Antibody recognition of a phage helix-turn-helix protein

One helical arginine stands out at this site, facing an arginine and a cluster of aspartates on the antibody's light chain. The target is a helix-turn-helix DNA binding protein from unclassified Caudoviricetes, possibly a single domain of it. All structures and binding effects described here are calculated, and none is measured.

Target sequence: MSRIPEEHMAEVHIIRQDYARALNGAEAFPLNHLAQVALEEVRARRERAIRMIHEEDGMSVRHLAAMFRCNKQVIRAALEGGES

Starting antibody Fv: VH: EVKLVESGGDLVKPGGSLKLSCAASGFIFGGGEKSWVRQTPDKRLEWVATINKKGTNIYYPDSVKGRFTISRDNAKNTLYLQIDSLKSEDTAIYFCARRRSGRPGAYWGQGTSVTVSS VL: DIVMTQSPATLSVTPGDRVSLSCRASQTIRDEVHWYQQKSHESPRLLIKFDNTLASGIPSRFSGSGSGSDFTLSINSVEPEDVGVYYCQNEDDHLTTFGGGTKLEIK

Predicted complex (target, then binder):
Amino acid sequence: MSRIPEEHMAEVHIIRQDYARALNGAEAFPLNHLAQVALEEVRARRERAIRMIHEEDGMSVRHLAAMFRCNKQVIRAALEGGES
Amino acid sequence: EVKLVESGGDLVKPGGSLKLSCAASGFIFGGGEKSWVRQTPDKRLEWVATINKKGTNIYYPDSVKGRFTISRDNAKNTLYLQIDSLKSEDTAIYFCARRRSGRPGAYWGQGTSVTVSS
Amino acid sequence: DIVMTQSPATLSVTPGDRVSLSCRASQTIRDEVHWYQQKSHESPRLLIKFDNTLASGIPSRFSGSGSGSDFTLSINSVEPEDVGVYYCQNEDDHLTTFGGGTKLEIK
């Protein structure tokens, strides 16, 4: 029986919103250093959340992709990048 | 490197009960999802229980549901498997397994041997 | 409810041979397949993750391939230390299914 932990969904929702805004900003202003830094920071937050949920609750790559509304390759890269 | 060490395996009679333990070696404890996987004498591997970090999500295959109980004590960094109403088909080496932080797949302990025989 | 069927059950080879171990799922895999190696008197260790990515510390002579319902583990030049049993695994959230294993031995 799979169950998505509701406590994570609030954080995931915030990350998705922040990512969409940061991506739009970086694409609209590609030479703006602050826009690029903001996007990089949100990507890092997303990767950490992906790794945490995977480790703590055993959420699969497929379900993490659905939660974060991203493709599986983004999830796989986050999980592989969790070890330096 | 953290290693998982299982204990509590024994020779028991059908209908009996046994409690297995799994602890981290060294001082570092992994707090993530934990599982029990058994290897029968014919070398087949069978997953038998999973518990998430908080203990709020617990899963069993139908073959052991109702007889096996997984639990954890995060303060003691210990995973348990209670096995009741033991059957001959429960004879196996029982491994605990964990996820490594940021890595897919399972990382296994050393195993503890359970033999159910009259 | 996915059955993972491995073939052959036993593979006898000479050091230096190129070998392929097959894992077939009873239906298309929606998640990932992992491969484990178990040497005599040891616990299984992760060999290949995400179908085709080597786990940390695994020699480059190992490779994984396949998708859908057909997966292959290849060893391009078998070494004597590769003797053991190889298992494929379908991980579907918290339910995990293993193949029956392929024993690799040196003749």

HC and LC mark the antibody's heavy and light chains, each numbered sequentially from its first residue. The arginine is target Arg62, which initially forms salt bridges with LC Asp31 and LC Asp92. The heavy chain meets a helical stretch from target His54 to Asp57. Each trial mutates the template, meaning the best design so far, and is compared with it.

Trial 1. LC p.Arg30Gly in CDR-L1 and LC p.Asp93Gly in CDR-L3 are predicted to bind worse. In the template, LC Arg30 lies against target Arg62 despite their like charges, and has a backbone hydrogen bond with target Lys72. LC Asp93 hydrogen-bonds to target Ser2, Ser60 and His63. The variant has no reliable placement, so its contacts are unknown. Stripping away both side chains may cost more than relieving the repulsion gains.

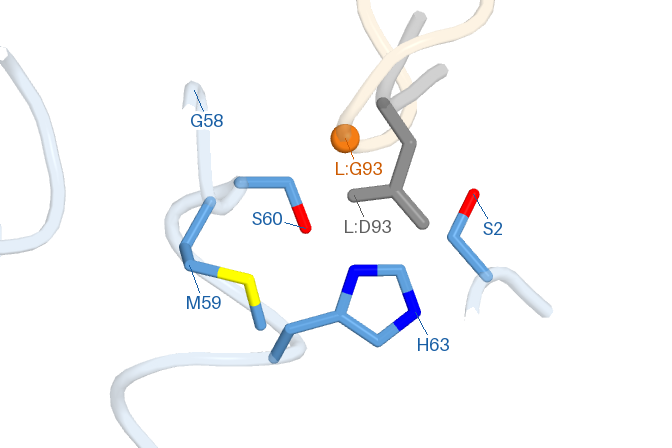
LC p.Asp93Gly near target Ser2, Ser60 and His63, with the old side chain gray, the new residue orange and target residues blue. Only one of the repeated predictions is pictured each time, with dashes for its possible hydrogen bonds; only those that persist from model to model count as bonds in the text.

Trial 2. HC p.Lys53Arg in CDR-H2 and HC p.Arg99Glu in CDR-H3 give a predicted loss. HC Lys53 holds target Glu56 through packing, a salt bridge and a main-chain hydrogen bond, while HC Arg99 rests on target His54 and Gly58. The new binding geometry is uncertain. Arginine keeps the charge at 53 in a broader group, whereas glutamate at 99 brings negative charge toward an already acidic helix, a plausible penalty.

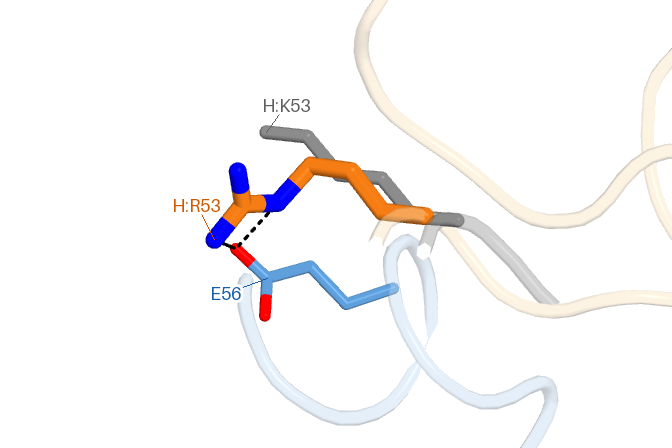
HC p.Lys53Arg beside target Glu56.

Trial 3. With HC p.Pro104Leu in CDR-H3 and LC p.Lys49Asn in the framework, the design ranks lower. HC Pro104 has no stable contact, and LC Lys49 only grazes target Glu80. These sparse contacts do not explain the result, and the variant cannot be placed with confidence. Proline may help shape the loop, and lysine may offer useful charge near the glutamate.

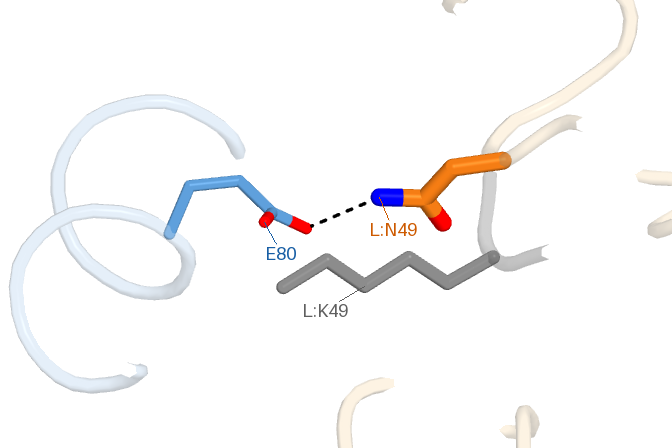
LC p.Lys49Asn beside target Glu80.

Trial 4. HC p.Lys53Arg, now paired with HC p.Ser101Gly in CDR-H3, is expected to reduce affinity. HC Ser101 merely brushes target Gly82, and no dependable complex emerges after the change. Arginine may fit target Glu56 less well than lysine, or glycine may loosen the loop. Both losses involving HC Arg53 include a second mutation, so its own effect remains open.

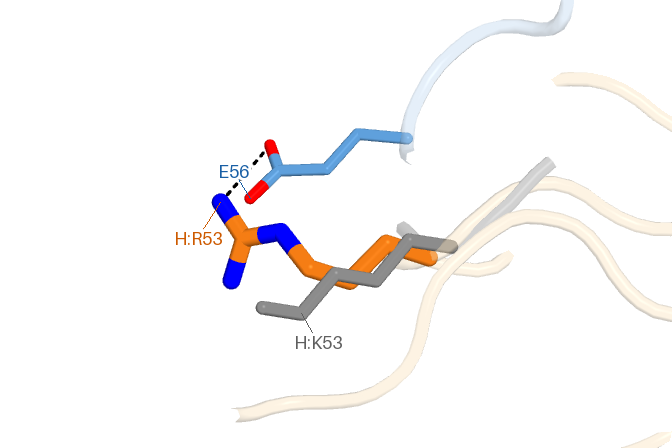
HC p.Lys53Arg with target Glu56.

Trial 5. HC p.Arg99Tyr and HC p.Ser101Lys, both in CDR-H3, are expected to make a weaker binder. They put a rigid ring where arginine lies on target His54 and Gly58, and a long chain where serine skims target Gly82. The resulting pose is unresolved. Tyrosine, like glutamate earlier, gives up a flexible positive side chain at 99, but crowding by the new lysine is also possible.

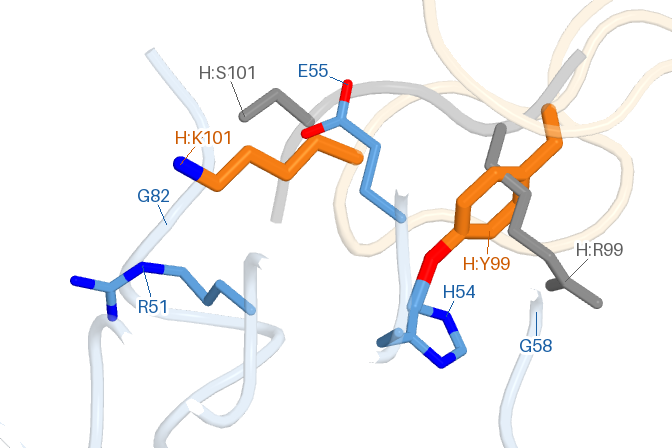
HC p.Ser101Lys and HC p.Arg99Tyr among target Arg51, His54, Glu55, Gly58 and Gly82.

Trial 6. HC p.Arg99Glu combined with LC p.His94Tyr in CDR-L3 ranks lower. LC His94 sits at the margin of target Ser2, Asp57, Gly58 and Met59, where a larger ring may not fit, although the variant yields no trustworthy pose to check. Every replacement of HC Arg99 has now accompanied a predicted loss, which suggests, without isolating it, that arginine suits this acidic neighborhood.

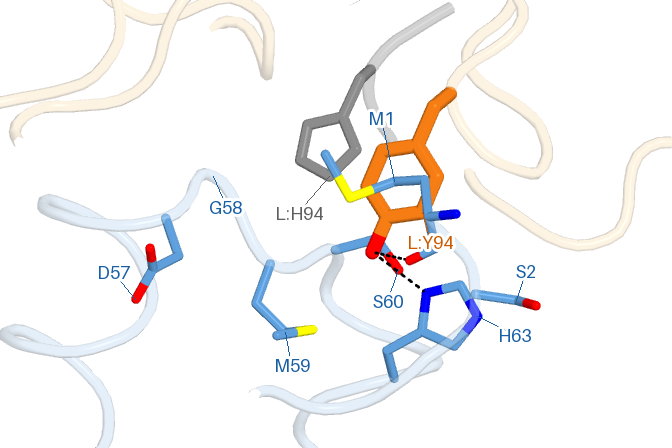
LC p.His94Tyr near target Ser2, Asp57, Gly58 and Met59.

Trial 7. LC p.Ser56Thr in CDR-L2 and LC p.Asp92Glu in CDR-L3 are predicted to bind better. LC Thr56 hydrogen-bonds to target Glu83, where serine had no lasting contact. The longer LC Glu92 gives up the salt bridge to target Arg62, but LC Asp93 takes up that pairing and ceases to pack on target His63. The new hydrogen bond or the rearranged charges could account for the gain. Both mutations enter the template.

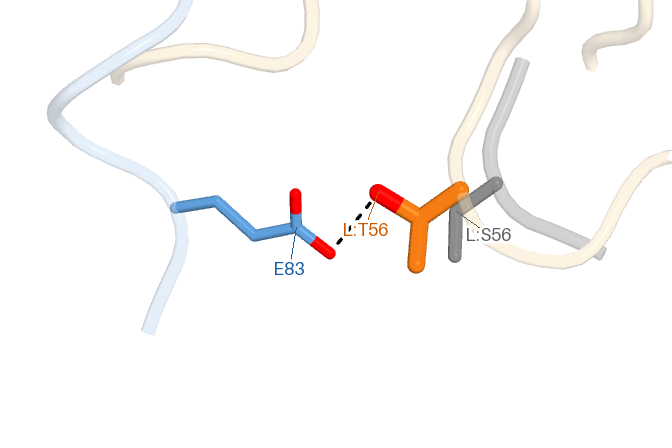
LC p.Ser56Thr beside target Glu83.

Trial 8. LC p.Arg30Gln and LC p.Asp93Tyr bring a large predicted loss. Glutamine removes the like charge beside target Arg62, but tyrosine removes the carboxylate that now pairs with it. No credible pose remains. Since glycine and tyrosine at 93 both accompany losses, a small acid is probably useful there, with the caveat that LC Arg30 changes in both trials too.

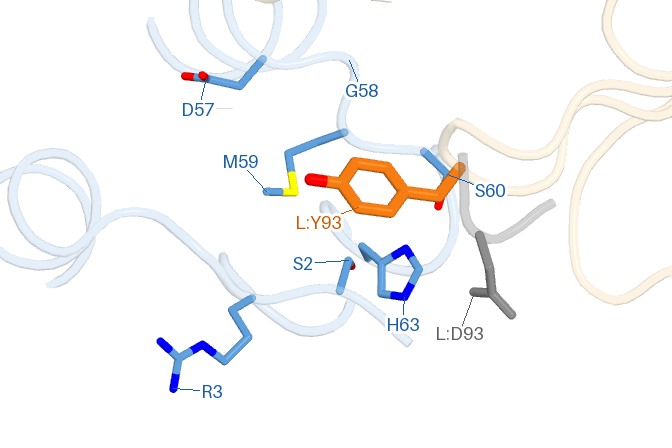
LC p.Asp93Tyr near target Ser2, Ser60 and His63.

Trial 9. HC p.Arg103Gly in CDR-H3 and LC p.Glu91Arg in CDR-L3 are expected to enhance affinity. HC Arg103 surrenders its packing and salt bridge with target Glu83, and the glycine makes a backbone hydrogen bond with target His54. LC Arg91 hydrogen-bonds to the backbone of target Gly58, which glutamate scarcely reached. Target His54 also gains a hydrogen bond from HC Arg99 and packing from LC Phe50, and LC Thr53 settles against target Glu80. LC Glu32 loses its contacts with target Val61 and Arg76. A closer fit around the histidine seems to outweigh the lost salt bridges, and the pair is carried forward.

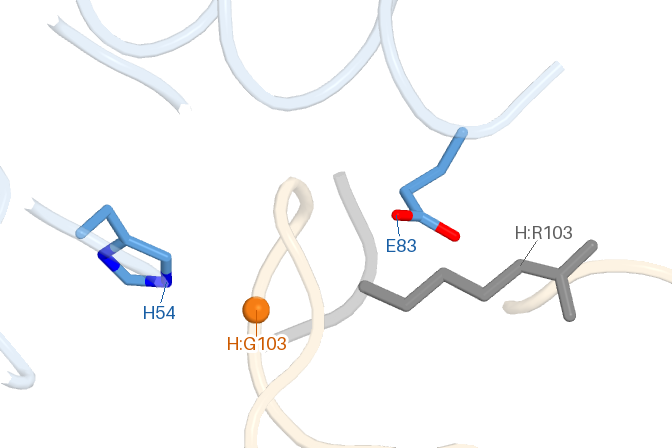
HC p.Arg103Gly with target His54 and Glu83.

Trial 10. HC p.Lys54Leu in CDR-H2 and LC p.Ile29Gly in CDR-L1 give a predicted gain. HC Lys54 packs against target Pro5 and pairs with target Glu7, whereas leucine retains only a glancing contact with the proline. LC position 29 has no steady contact before or after. The benefit may therefore be indirect: HC Asn57 and HC Tyr59 now engage target Ser2, and HC Arg100 packs against target Glu83. Meanwhile LC Arg30 leaves target Arg62, and LC Asp31 leaves target Ser60. Both mutations join the template.

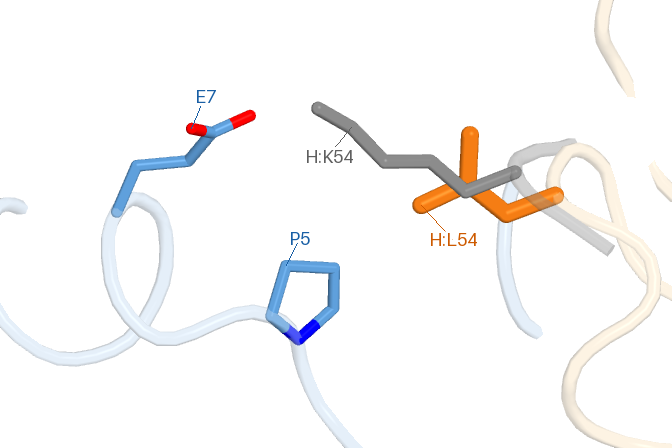
HC p.Lys54Leu near target Pro5 and Glu7.

Trial 11. LC p.Arg30Glu and LC p.Glu32Asp, both in CDR-L1, are predicted to bind much worse. LC Arg30 no longer has a stable contact, and LC Glu32 only brushes target His54. Extra negative charge might seem suited to the nearby target Arg62 and Arg76, yet the variant has no well-defined pose. The contacts leave a loss this large unexplained.

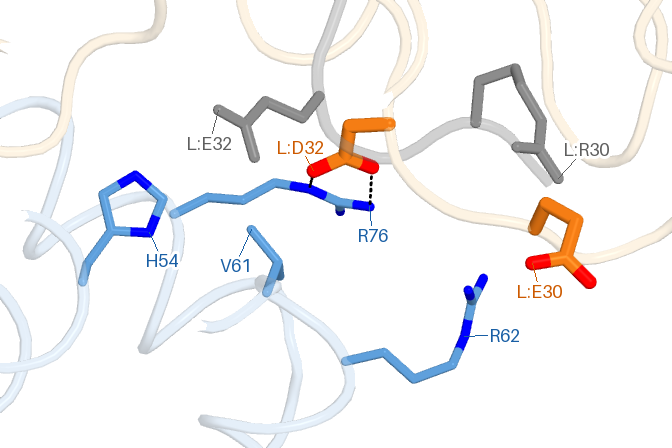
LC p.Glu32Asp and LC p.Arg30Glu near target His54, Val61, Arg62 and Arg76.

Trial 12. HC p.Gly32Phe in CDR-H1 and LC p.Asp31Gln in CDR-L1 rank far lower. HC Gly32 lies at the edge of target Glu55 and Glu56, where a phenyl ring may find little room. LC Asp31 packs on target Val61 and Lys72 and forms a salt bridge with the lysine, which neutral glutamine cannot do. Either change could be responsible, and the variant's placement is uncertain.

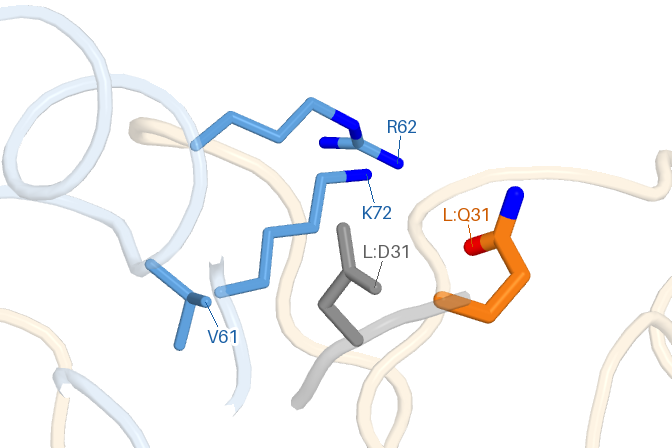
LC p.Asp31Gln near target Val61, Arg62 and Lys72, with the variant laid onto the template's pose.

Trial 13. LC p.Arg30Glu with LC p.Glu92Asp is expected to be a much weaker binder. Position 30 stays without steady contact, while LC Asp92 restores the salt bridge to target Arg62. HC Leu54 gains packing on target Pro5 and HC Arg99 bonds to the backbone of target His54, but HC Asn52 loses its hydrogen bond to target Asp57. That loss hardly explains the size of the drop. Both variants with LC Glu30 fare poorly, perhaps because this loop is already rich in acids.

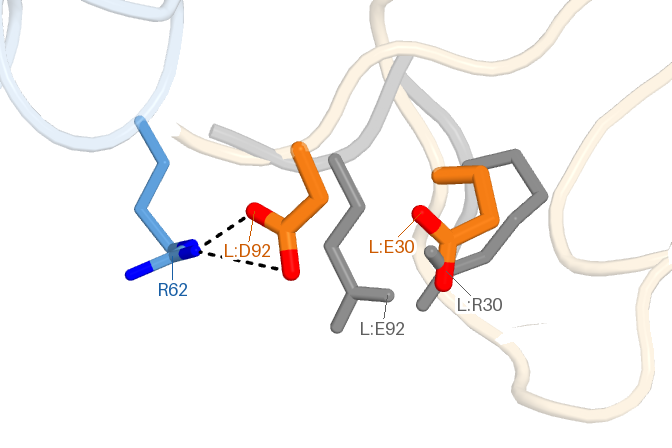
LC p.Glu92Asp and LC p.Arg30Glu near target Arg62.

Trial 14. HC p.Leu54Lys and LC p.Glu92Asp, both returns to starting residues, rank far lower. Salt bridges to target Glu7 and Arg62 reappear, along with new contacts to target His54 and Ser60. However, HC Asn57 and HC Tyr59 release target Ser2, and HC Arg100 loses its hydrogen bond to the backbone of target Ser84. The restored charge pairs may favor a position that holds the target's two ends less well.

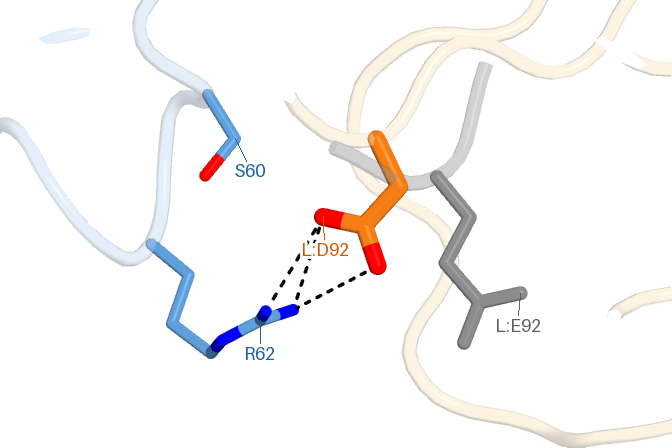
LC p.Glu92Asp near target Ser60 and Arg62.

Trial 15. HC p.Asn52Lys in CDR-H2 and HC p.Arg100Leu in CDR-H3 are expected to reduce affinity sharply. HC Asn52 hydrogen-bonds to target Asp57, and lysine, though complementary in charge, may be too long for that spot. HC Arg100 packs against target Glu83 and Ser84, with a salt bridge to the first and a hydrogen bond to the backbone of the second. Leucine can supply neither polar interaction. No convincing pose is found, and the two effects cannot be separated.

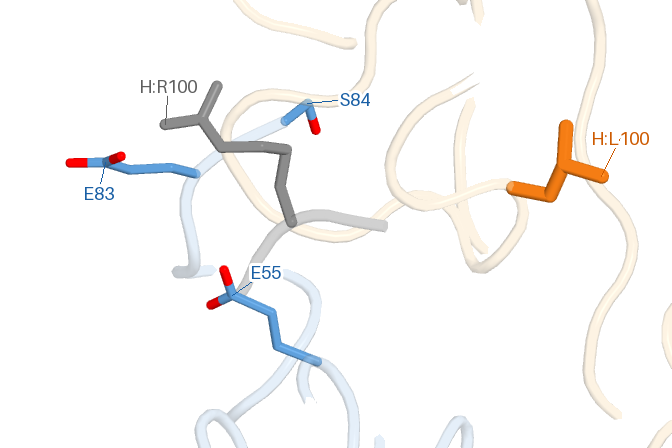
HC p.Arg100Leu near target Glu55, Glu83 and Ser84, with the variant laid onto the template's pose.

The best design is the template from trial 10, carrying HC p.Lys54Leu and p.Arg103Gly with LC p.Ile29Gly, p.Ser56Thr, p.Glu91Arg and p.Asp92Glu. It is predicted to bind far better than the starting antibody, and its modelled interface is moderately confident.

Final antibody Fv: VH: EVKLVESGGDLVKPGGSLKLSCAASGFIFGGGEKSWVRQTPDKRLEWVATINKLGTNIYYPDSVKGRFTISRDNAKNTLYLQIDSLKSEDTAIYFCARRRSGGPGAYWGQGTSVTVSS VL: DIVMTQSPATLSVTPGDRVSLSCRASQTGRDEVHWYQQKSHESPRLLIKFDNTLATGIPSRFSGSGSGSDFTLSINSVEPEDVGVYYCQNREDHLTTFGGGTKLEIK

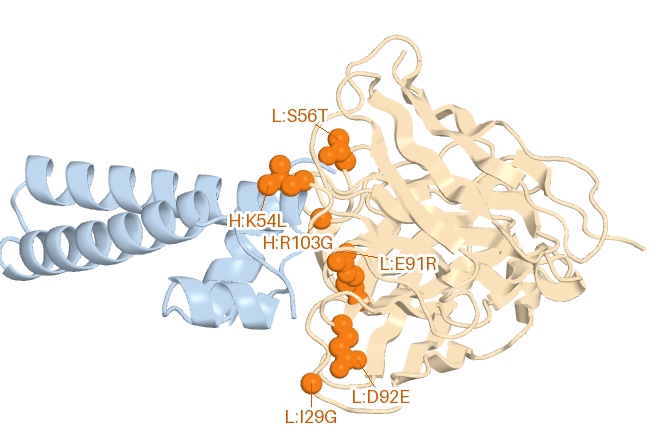
The final complex, with the target pale blue, the antibody pale orange and side chains that differ from the start shown as orange spheres.

The predictions favor a binder that grips the acidic helix and both ends of the target. On the helix, HC Arg99 engages target His54 and Glu55, HC Lys53 pairs with target Glu56, and the short amide of HC Asn52 bonds to target Asp57. LC Arg91 reaches the backbone of target Gly58 just beyond. Polar HC Asn57 and HC Tyr59 hold the N-terminus, while HC Arg100, the CDR-H3 backbone and LC Lys49 hold the C-terminus. Small acids suit the remaining polar sites: LC Asp31 for target Lys72, LC Asp51 for target Arg76 and LC Asp93 for target Ser60. LC Phe50 adds aromatic packing on target Leu79 and Glu80.

Because the mutations come in pairs, the cautions are tentative. The predictions discourage replacing HC Arg99 or HC Arg100, adding bulk at HC Gly32 or HC Asn52, removing the acids at LC 31 or 93, and placing glutamate at LC 30. Salt bridges to target Glu7 and Arg62 do not appear worth pursuing at the expense of the wider fit.